The target was a bacterial protein-tyrosine-phosphatase, an enzyme that removes phosphate from tyrosine side chains. The binding site lay mostly on its loops, with some helical residues alongside.

Target sequence: MQIPNIKSLSMKKVLFVCLGNICRSPMAEGVFQDLLEQNNLTDQISCDSAGTGAYHVGELADHRMRDTAKQHNLELTSRARQVTEEDLHEFDYVLAMDKSNYRNIMRLTNDPNSIKAQVMLMRDFDELDQGGEVPDPYYGGIDGFENVYQILKRSNEKFLAHIQQAEN

Starting minibinder, 88 residues: SPMEKMLKVLMKPFDSISDEKFKYLVENTDNDVPEVDKDELKKYMEENFEKEYKKQNIQPEDMEAHAKEMFKAMLKKFKKKLKKKKEQ

Predicted complex (target, then binder):
Amino acid sequence: MQIPNIKSLSMKKVLFVCLGNICRSPMAEGVFQDLLEQNNLTDQISCDSAGTGAYHVGELADHRMRDTAKQHNLELTSRARQVTEEDLHEFDYVLAMDKSNYRNIMRLTNDPNSIKAQVMLMRDFDELDQGGEVPDPYYGGIDGFENVYQILKRSNEKFLAHIQQAEN
Amino acid sequence: SPMEKMLKVLMKPFDSISDEKFKYLVENTDNDVPEVDKDELKKYMEENFEKEYKKQNIQPEDMEAHAKEMFKAMLKKFKKKLKKKKEQ
């Protein structure tokens, strides 16, 4: 008799959030998904991304961010959606790209002690102290998209280690 | 008013930055529209701003971030309209 798959009972869910869901949070999702695959954790942890605004709902990530991802062997296929109060009860971890994102996520609930999600700043996990927020690369040159990738790669490596330690 | 302040920030690229920087902002988003007319884009954004503003719940401290995001979204809509005219 085979024991049922216990991993599905302990699945942890991670949501990455920025304003538009076309640059920062799709890249965070793509980088984190790749880390999960490299570590054989996709049966235990899953991720998604969303935006605090609704400007780009249904759109793929910005093409410059998708090109940057391809240079790192990542394919960003998710489409923008708006974060909801229901997400705060579905996801175990919600990572805000900046302080504005954090505040607007918390405004979705009237009772922050009742939500399932632990809402955190993504860059709290970046061991290089670069000001604590993930910058929006949209108005910068192409180097801005690579900079965001590097920030998110470092931050997600430490974040994954953090949640594995907490889940022990 | 918060709406009038946000419109001013939204329109800042038309009045406050060099033509070179403006071209960078508008031409880096779509590869099939050869040239964006600055005055036509400005008129489009002015005419559609209030409608787009009312779709969002914008806190005063987030006005600049939202204006930038709205610019991105409205520019994409404008370029799609130009592409459709070209294909017709």
């Amino acid at each position: 008799m085979q024991i049922p798959n216990i991993k599905s009972l302990s699945m942890k869910k991670v949501l990455f959030v920025c304003l538009g869901n076309i640059c920062r949070s799709p890249m965070a999702e793509g980088v984190f998904q790749d880390l999960l695959e490299q570590n054989n954790l996709t049966d235990q942890i899953s991720c998604d991304s969303a935006g605090t605004g609704a400007y780009h709902v249904g759109e793929l990530a910005d093409h410059r961010m998708r090109d940057t991802a391809k240079q790192h062997n990542l394919e960003l296929t998710s489409r923008a959606r708006q974060v909801t109060e229901e997400d705060l009860h579905e996801f175990d971890y919600v990572l805000a790209m900046d302080k504005s994102n954090y505040r607007n996520i918390m405004r979705l609930t009237n009772d922050p002690n009742s939500i399932k999600a632990q809402v955190m700043l993504m860059r709290d996990f970046d061991e290089l102290d670069q000001g604590g927020e993930v910058p929006d690369p949209y108005y910068g040159g192409i180097d801005g998209f690579e900079n965001v990738y590097q920030i998110l790669k470092r931050s997600n490596e430490k974040f994954l280690a953090h949640i594995q330690q907490a889940e022990n | 008013s918060p709406m009038e302040k946000m419109l001013k920030v939204l329109m800042k690229p038309f009045d406050s930055i060099s033509d070179e920087k403006f071209k960078y902002l508008v031409e880096n988003t779509d590869n099939d529209v050869p040239e964006v007319d600055k005055d036509e884009l400005k008129k489009y954004m002015e005419e559609n701003f209030e409608k787009e503003y009312k779709k969002q719940n914008i806190q005063p401290e987030d006005m600049e971030a939202h204006a930038k995001e709205m610019f991105k979204a409205m520019l994409k809509k404008f370029k799609k309209k130009l592409k459709k005219k070209k294909e017709q």

The site offered aromatic side chains (Tyr55, Tyr138, Tyr139), acidic ones (Glu59, Asp136) and a basic patch (Arg103, Arg107). The binder met it mainly through helix 4, assisted by helix 2. All structures and binding effects described here were computed rather than measured. Each variant was made from, and compared with, the best design so far, called the reference.

## Variant 1: K72L, A73V

In binder helix 4, Lys72 formed a salt bridge with target Asp136 and lay against Tyr138, while Ala73 touched target Tyr55. In the predictions, K72L with A73V appeared inconsequential for binding, and the pair was not kept.

Leu72 lost the salt bridge but contacted target His56 and Tyr138, and Val73 stayed on Tyr55. Nonpolar contact may have compensated for the missing charge pair.

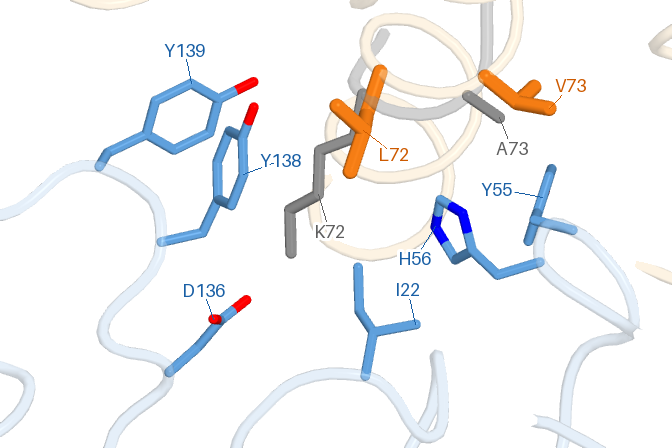
K72L and A73V near target Tyr55, His56, Asp136 and Tyr138, with old side chains gray, new ones orange and target residues blue. Here and below, any dashes link polar atoms that lie close in one sampled model; only those that persist from model to model count as bonds in the text.

## Variant 2: P2L, Q59F, K76R, K77R

Binder Gln59, in a loop, rested on target Arg107, and Lys76 in helix 4 paired with target Glu59. Binder Pro2 and Lys77 had no stable contacts. This variant was predicted to be a stronger binder and became the reference.

Arg76 kept the salt bridge and also lay against Glu59, while Arg77 hydrogen-bonded to the target's Tyr55 backbone. Phe59 remained on Arg107, and Leu2 stayed unengaged. Arginine's reach and broad hydrogen-bonding group plausibly helped, although no mutation was tested alone.

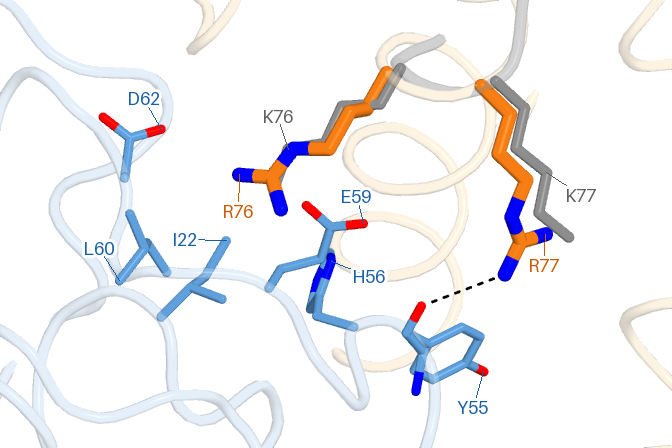
K76R and K77R near target Tyr55, His56 and Glu59.

## Variant 3: F14V, D39K

Neither Phe14 in binder helix 1 nor Asp39 in helix 3 consistently touched the target. Binding was expected to be stronger than the reference's, and both mutations were carried forward.

The new side chains made no lasting contact either. Elsewhere, binder Tyr24 and Thr29 gained hydrogen bonds to target Arg64 and Tyr138, respectively, while giving up other contacts. The effect may have been indirect, but the contacts did not establish its cause.

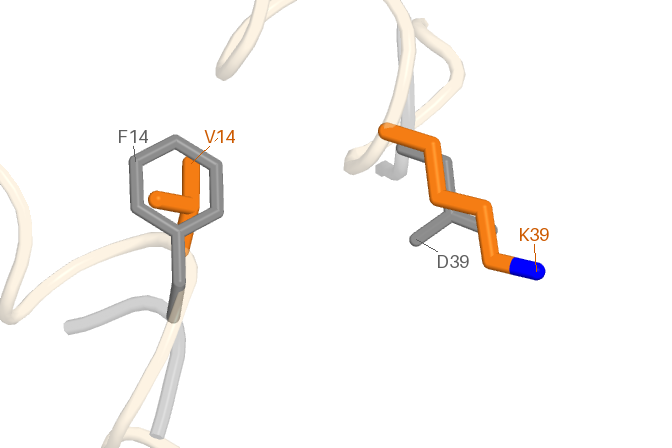
F14V and D39K, with no target residue close enough to draw.

## Variant 4: A65D

Ala65 in binder helix 4 only grazed target Leu19. A65D appeared highly detrimental to predicted binding and was discarded.

Asp65 made marginal contact with target Leu19 and Ser100, and binder Tyr24, Asn28 and Thr29 lost contacts. A carboxylate beside leucine probably shed water without gaining a compensating partner.

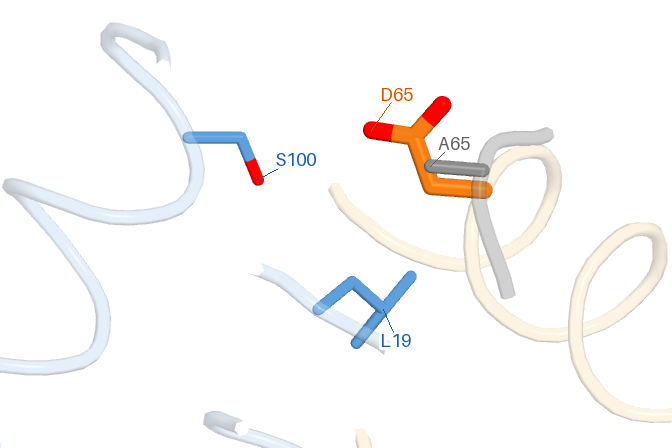
A65D near target Leu19 and Ser100.

## Variant 5: K85E

Lys85, late in binder helix 4, had no persistent target partner. K85E was modelled as an equally effective binder, and the reference stood.

Glu85 was likewise unengaged, which probably explained why reversing the charge mattered so little.

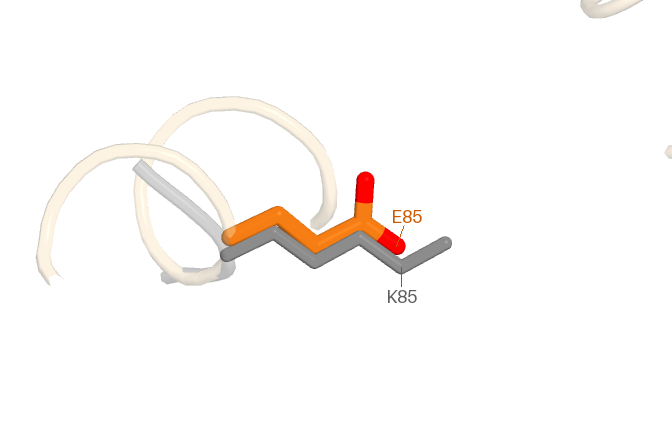
K85E, with no target residue within drawing range.

## Variant 6: Y24S, D30T, E61V, D62Q

Binder Tyr24 hydrogen-bonded to target Arg64, and Asp30 paired with target Arg66. In helix 4, Glu61 and Asp62 both bridged to target Arg103 and Arg107, with Asp62 also hydrogen-bonding to Ser100 and Asn104. Binding was expected to be far weaker than the reference's, so the set was dropped.

The variant could not be placed reliably on the target. Removing acids that faced arginines was a likely cause, but individual effects were unresolved.

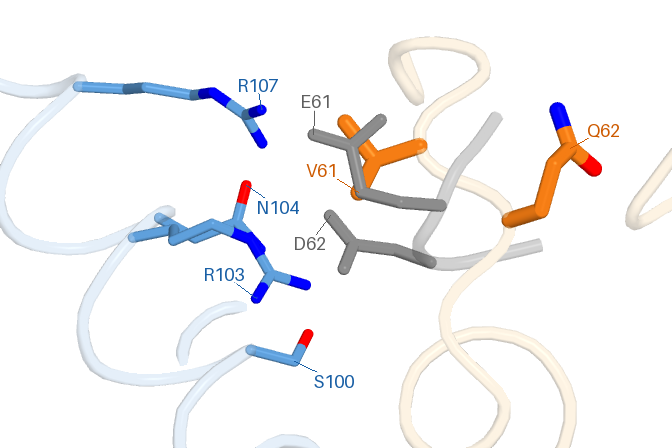
D62Q and E61V, laid onto the earlier design's pose, near target Ser100, Arg103, Asn104 and Arg107.

## Variant 7: T29D, F59D, A65E, R76K

Binder Thr29 hydrogen-bonded to target Tyr138, Phe59 lay on Arg107 and Ala65 brushed Leu19. Binder Arg76 engaged target Tyr55, His56 and Glu59. The combination appeared detrimental to computed binding and was not adopted.

Asp29 touched target His63 instead, and Asp59 gained a salt bridge to Arg107, but Lys76 retained only Glu59. Glu65 again put an acid beside Leu19. That placement and the lost hydrogen bonds may have outweighed the new bridge.

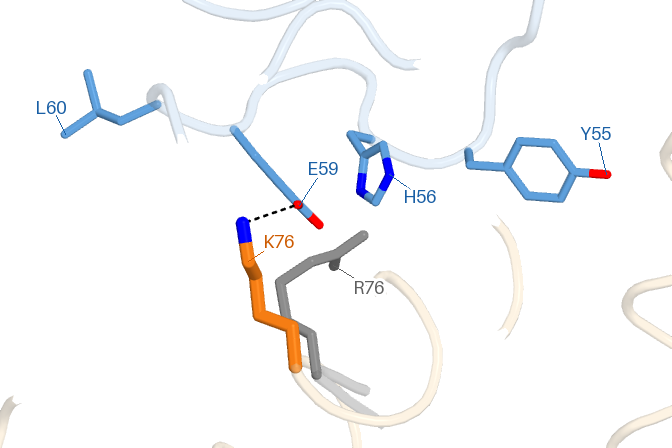
R76K near target Tyr55, His56 and Glu59.

## Variant 8: D62M, K68T

Binder Asp62 linked target Ser100, Arg103, Asn104 and Arg107, while Lys68 met target Tyr139 through packing and a backbone hydrogen bond. The variant was predicted to be a much weaker binder and was rejected.

Met62 touched only Asn104, and Thr68 contacted Tyr139 without the hydrogen bond. Loss of the aspartate's polar network seemed the likeliest cause, though K68T could have contributed.

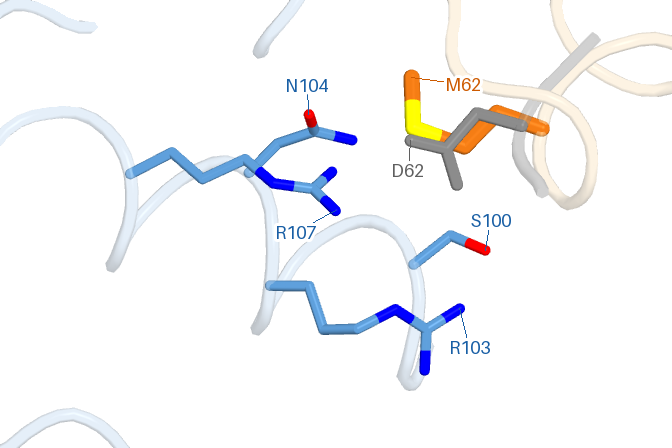
D62M near target Ser100, Arg103, Asn104 and Arg107.

## Variant 9: E69K, R76S

Binder Glu69 sat among target Leu19, Gly20, Tyr55 and His56, hydrogen-bonding to His56 close to the like-charged Asp136. Binder Arg76 bonded to target Tyr55, His56 and Glu59. Expected binding fell far below the reference's, and neither mutation was kept.

Lys69 formed a salt bridge with Asp136, but Ser76 lost stable contact altogether. Any benefit from relieving the repulsion was apparently outweighed, perhaps by the short serine or a poor fit of lysine.

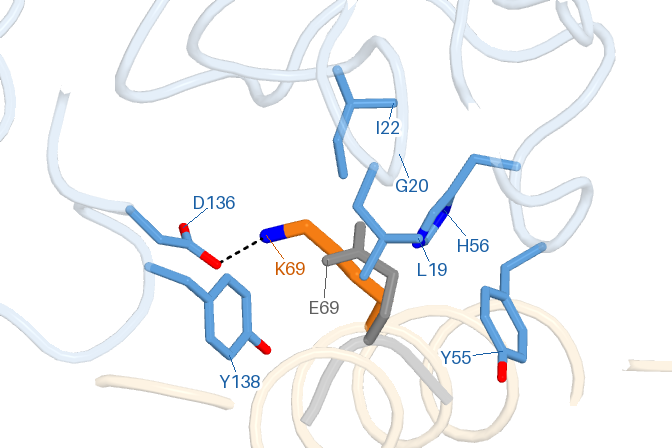
E69K near target Leu19, Tyr55, His56 and Asp136.

## Variant 10: P13H

Pro13 in binder helix 1 made no regular target contact. P13H appeared beneficial to predicted binding and entered the reference.

His13 lay against target Tyr139 and hydrogen-bonded to it, while binder Phe71 gained contact with target Tyr138. A ring able to reach Tyr139 probably extended the interface.

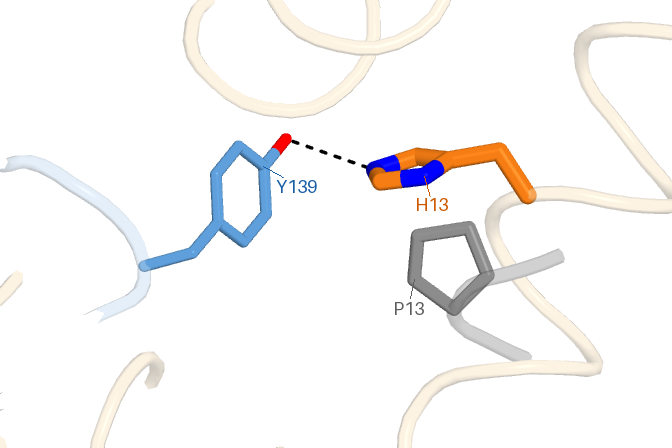
P13H near target Tyr139, with the old binder laid onto the new pose.

## Variant 11: E61Q, F71I

In binder helix 4, Glu61 paired with target Arg107, and Phe71 rested against target Tyr138 and Tyr139. The variant was computed to be a weaker binder and was set aside.

Gln61 only skimmed target Arg103 and Arg107, Ile71 scarcely reached Tyr139, and binder His13 lost that tyrosine. The missing salt bridge, the disrupted aromatic cluster or both could have been responsible.

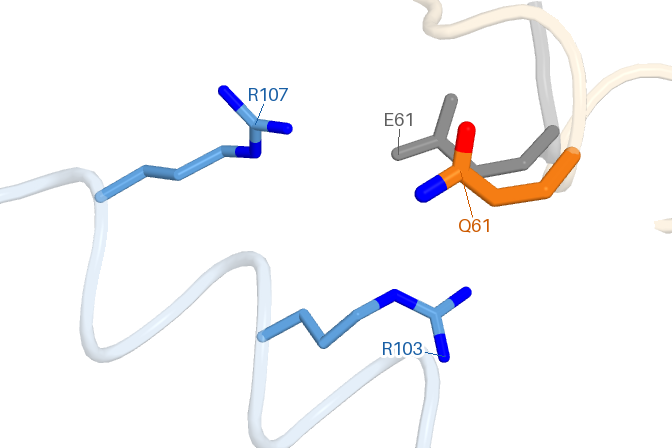
E61Q near target Arg103 and Arg107.

## Variant 12: N28Q, R77K

Asn28 in binder helix 2 hydrogen-bonded to target His63 and touched Arg64, while Arg77 bonded to the target's Tyr55 backbone. Binding was expected to be on par with the reference's, and the mutations were not retained.

Gln28 preserved the His63 hydrogen bonds, whereas Lys77 only grazed Tyr55. New salt bridges, from binder Asp30 to target Arg66 and binder Lys80 to target Glu59, may have offset the losses.

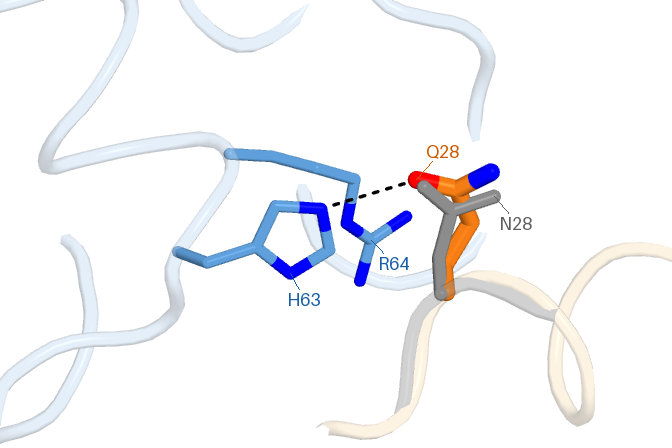
N28Q near target His63 and Arg64.

## Variant 13: H13F

Binder His13 engaged target Tyr139 by packing and a hydrogen bond. H13F appeared neutral for modelled binding, so histidine stayed.

Phe13 kept the packing alone, suggesting that the ring mattered more than the hydrogen bond.

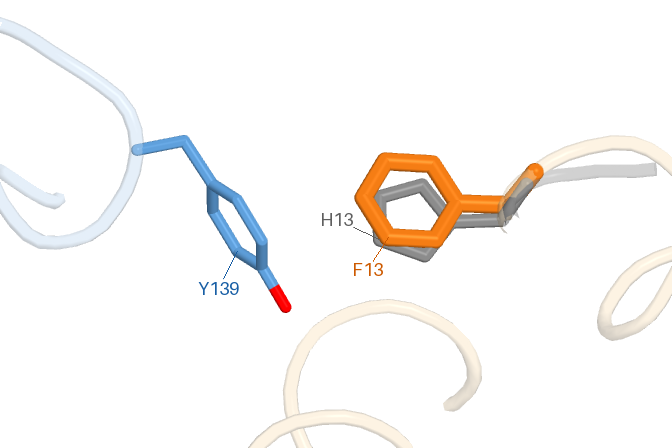
H13F near target Tyr139.

## Variant 14: Y24H, Q56R, F71I, R76K

Binder Tyr24 bonded to target Arg64, and loop residue Gln56 contacted target Ala54 and Tyr55. Binder Phe71 met Tyr138 and Tyr139, and Arg76 engaged target His56 and Glu59. This variant was predicted to be a weaker binder, leaving the reference unchanged.

Arg56 kept most of the glutamine's contacts, but His24 lost Arg64 and Lys76 lost His56. As in variant 11, Ile71 made little contact and binder His13 disengaged, hinting that Phe71 supported the aromatic cluster.

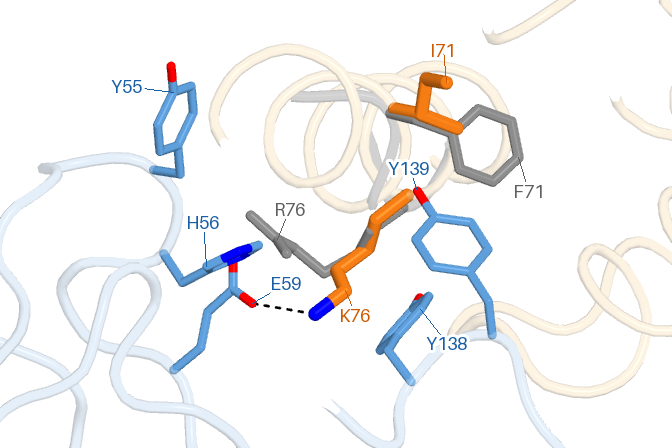
R76K and F71I near target His56, Glu59, Tyr138 and Tyr139.

## Variant 15: N28W, F59M, K72N, L75E

Binder Asn28 contacted target His63 and Arg64, Phe59 lay on Arg107, and Lys72 bridged to Asp136. Target Tyr138 touched binder Lys72 and, faintly, Leu75. Binding was expected to be much weaker than the reference's, and the set was discarded.

Trp28 lost the His63 hydrogen bonds and Asn72 lost the salt bridge. Met59 stayed on Arg107, and Glu75 hydrogen-bonded to Tyr138. Because variant 1 tolerated losing the same bridge, that loss alone seemed an insufficient explanation.

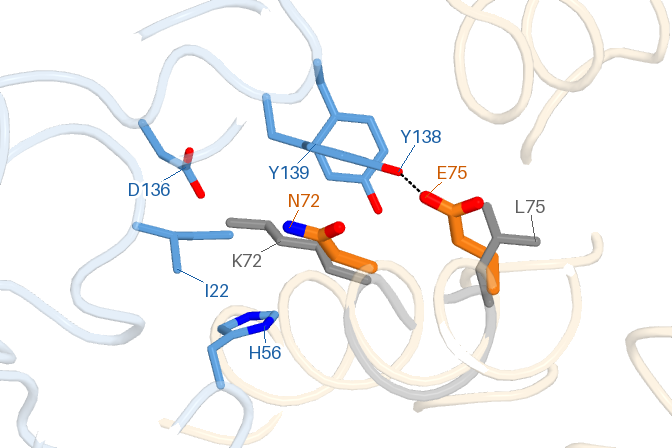
K72N and L75E near target Asp136, Tyr138 and Tyr139.

## Final design and target preferences

The best design was variant 10, which carried P2L, P13H, F14V, D39K, Q59F, K76R and K77R. It was predicted to bind far better than the start, with a confidently modelled interface.

Final sequence: SLMEKMLKVLMKHVDSISDEKFKYLVENTDNDVPEVDKKELKKYMEENFEKEYKKQNIFPEDMEAHAKEMFKAMLRRFKKKLKKKKEQ

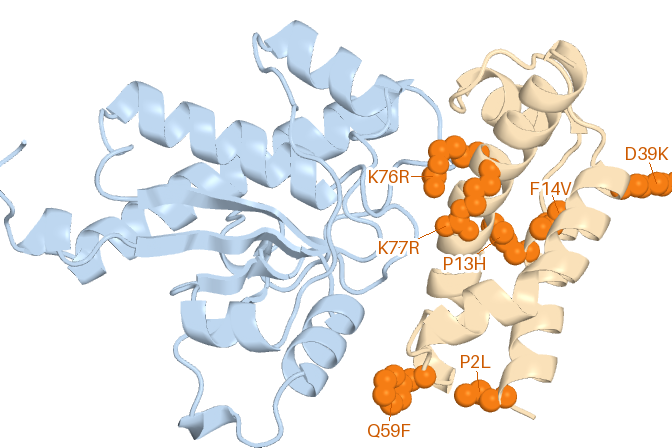
The final complex, with the target pale blue, the binder pale orange and side chains differing from the start as orange spheres.

The predictions favored a binder whose helix 4 complemented the target's charges. Acids at binder positions 61 and 62 faced the basic patch, and arginine at 76 reached both target Glu59 and His56. Binder Glu69 lay between them, joining Gln56, His66, Met70, Ala73 and Arg77 around target Tyr55. For target Tyr138 and Tyr139, the favored partners were rings: phenylalanine at 71 and histidine or phenylalanine at 13. Tyrosine at 24 and an amide at 28 suited target Arg64 and His63.

The predictions disfavored aspartate in place of the small Ala65. They also argued against removing Asp62, replacing Phe71 with isoleucine or shortening Arg76, although those changes were tested only alongside other mutations.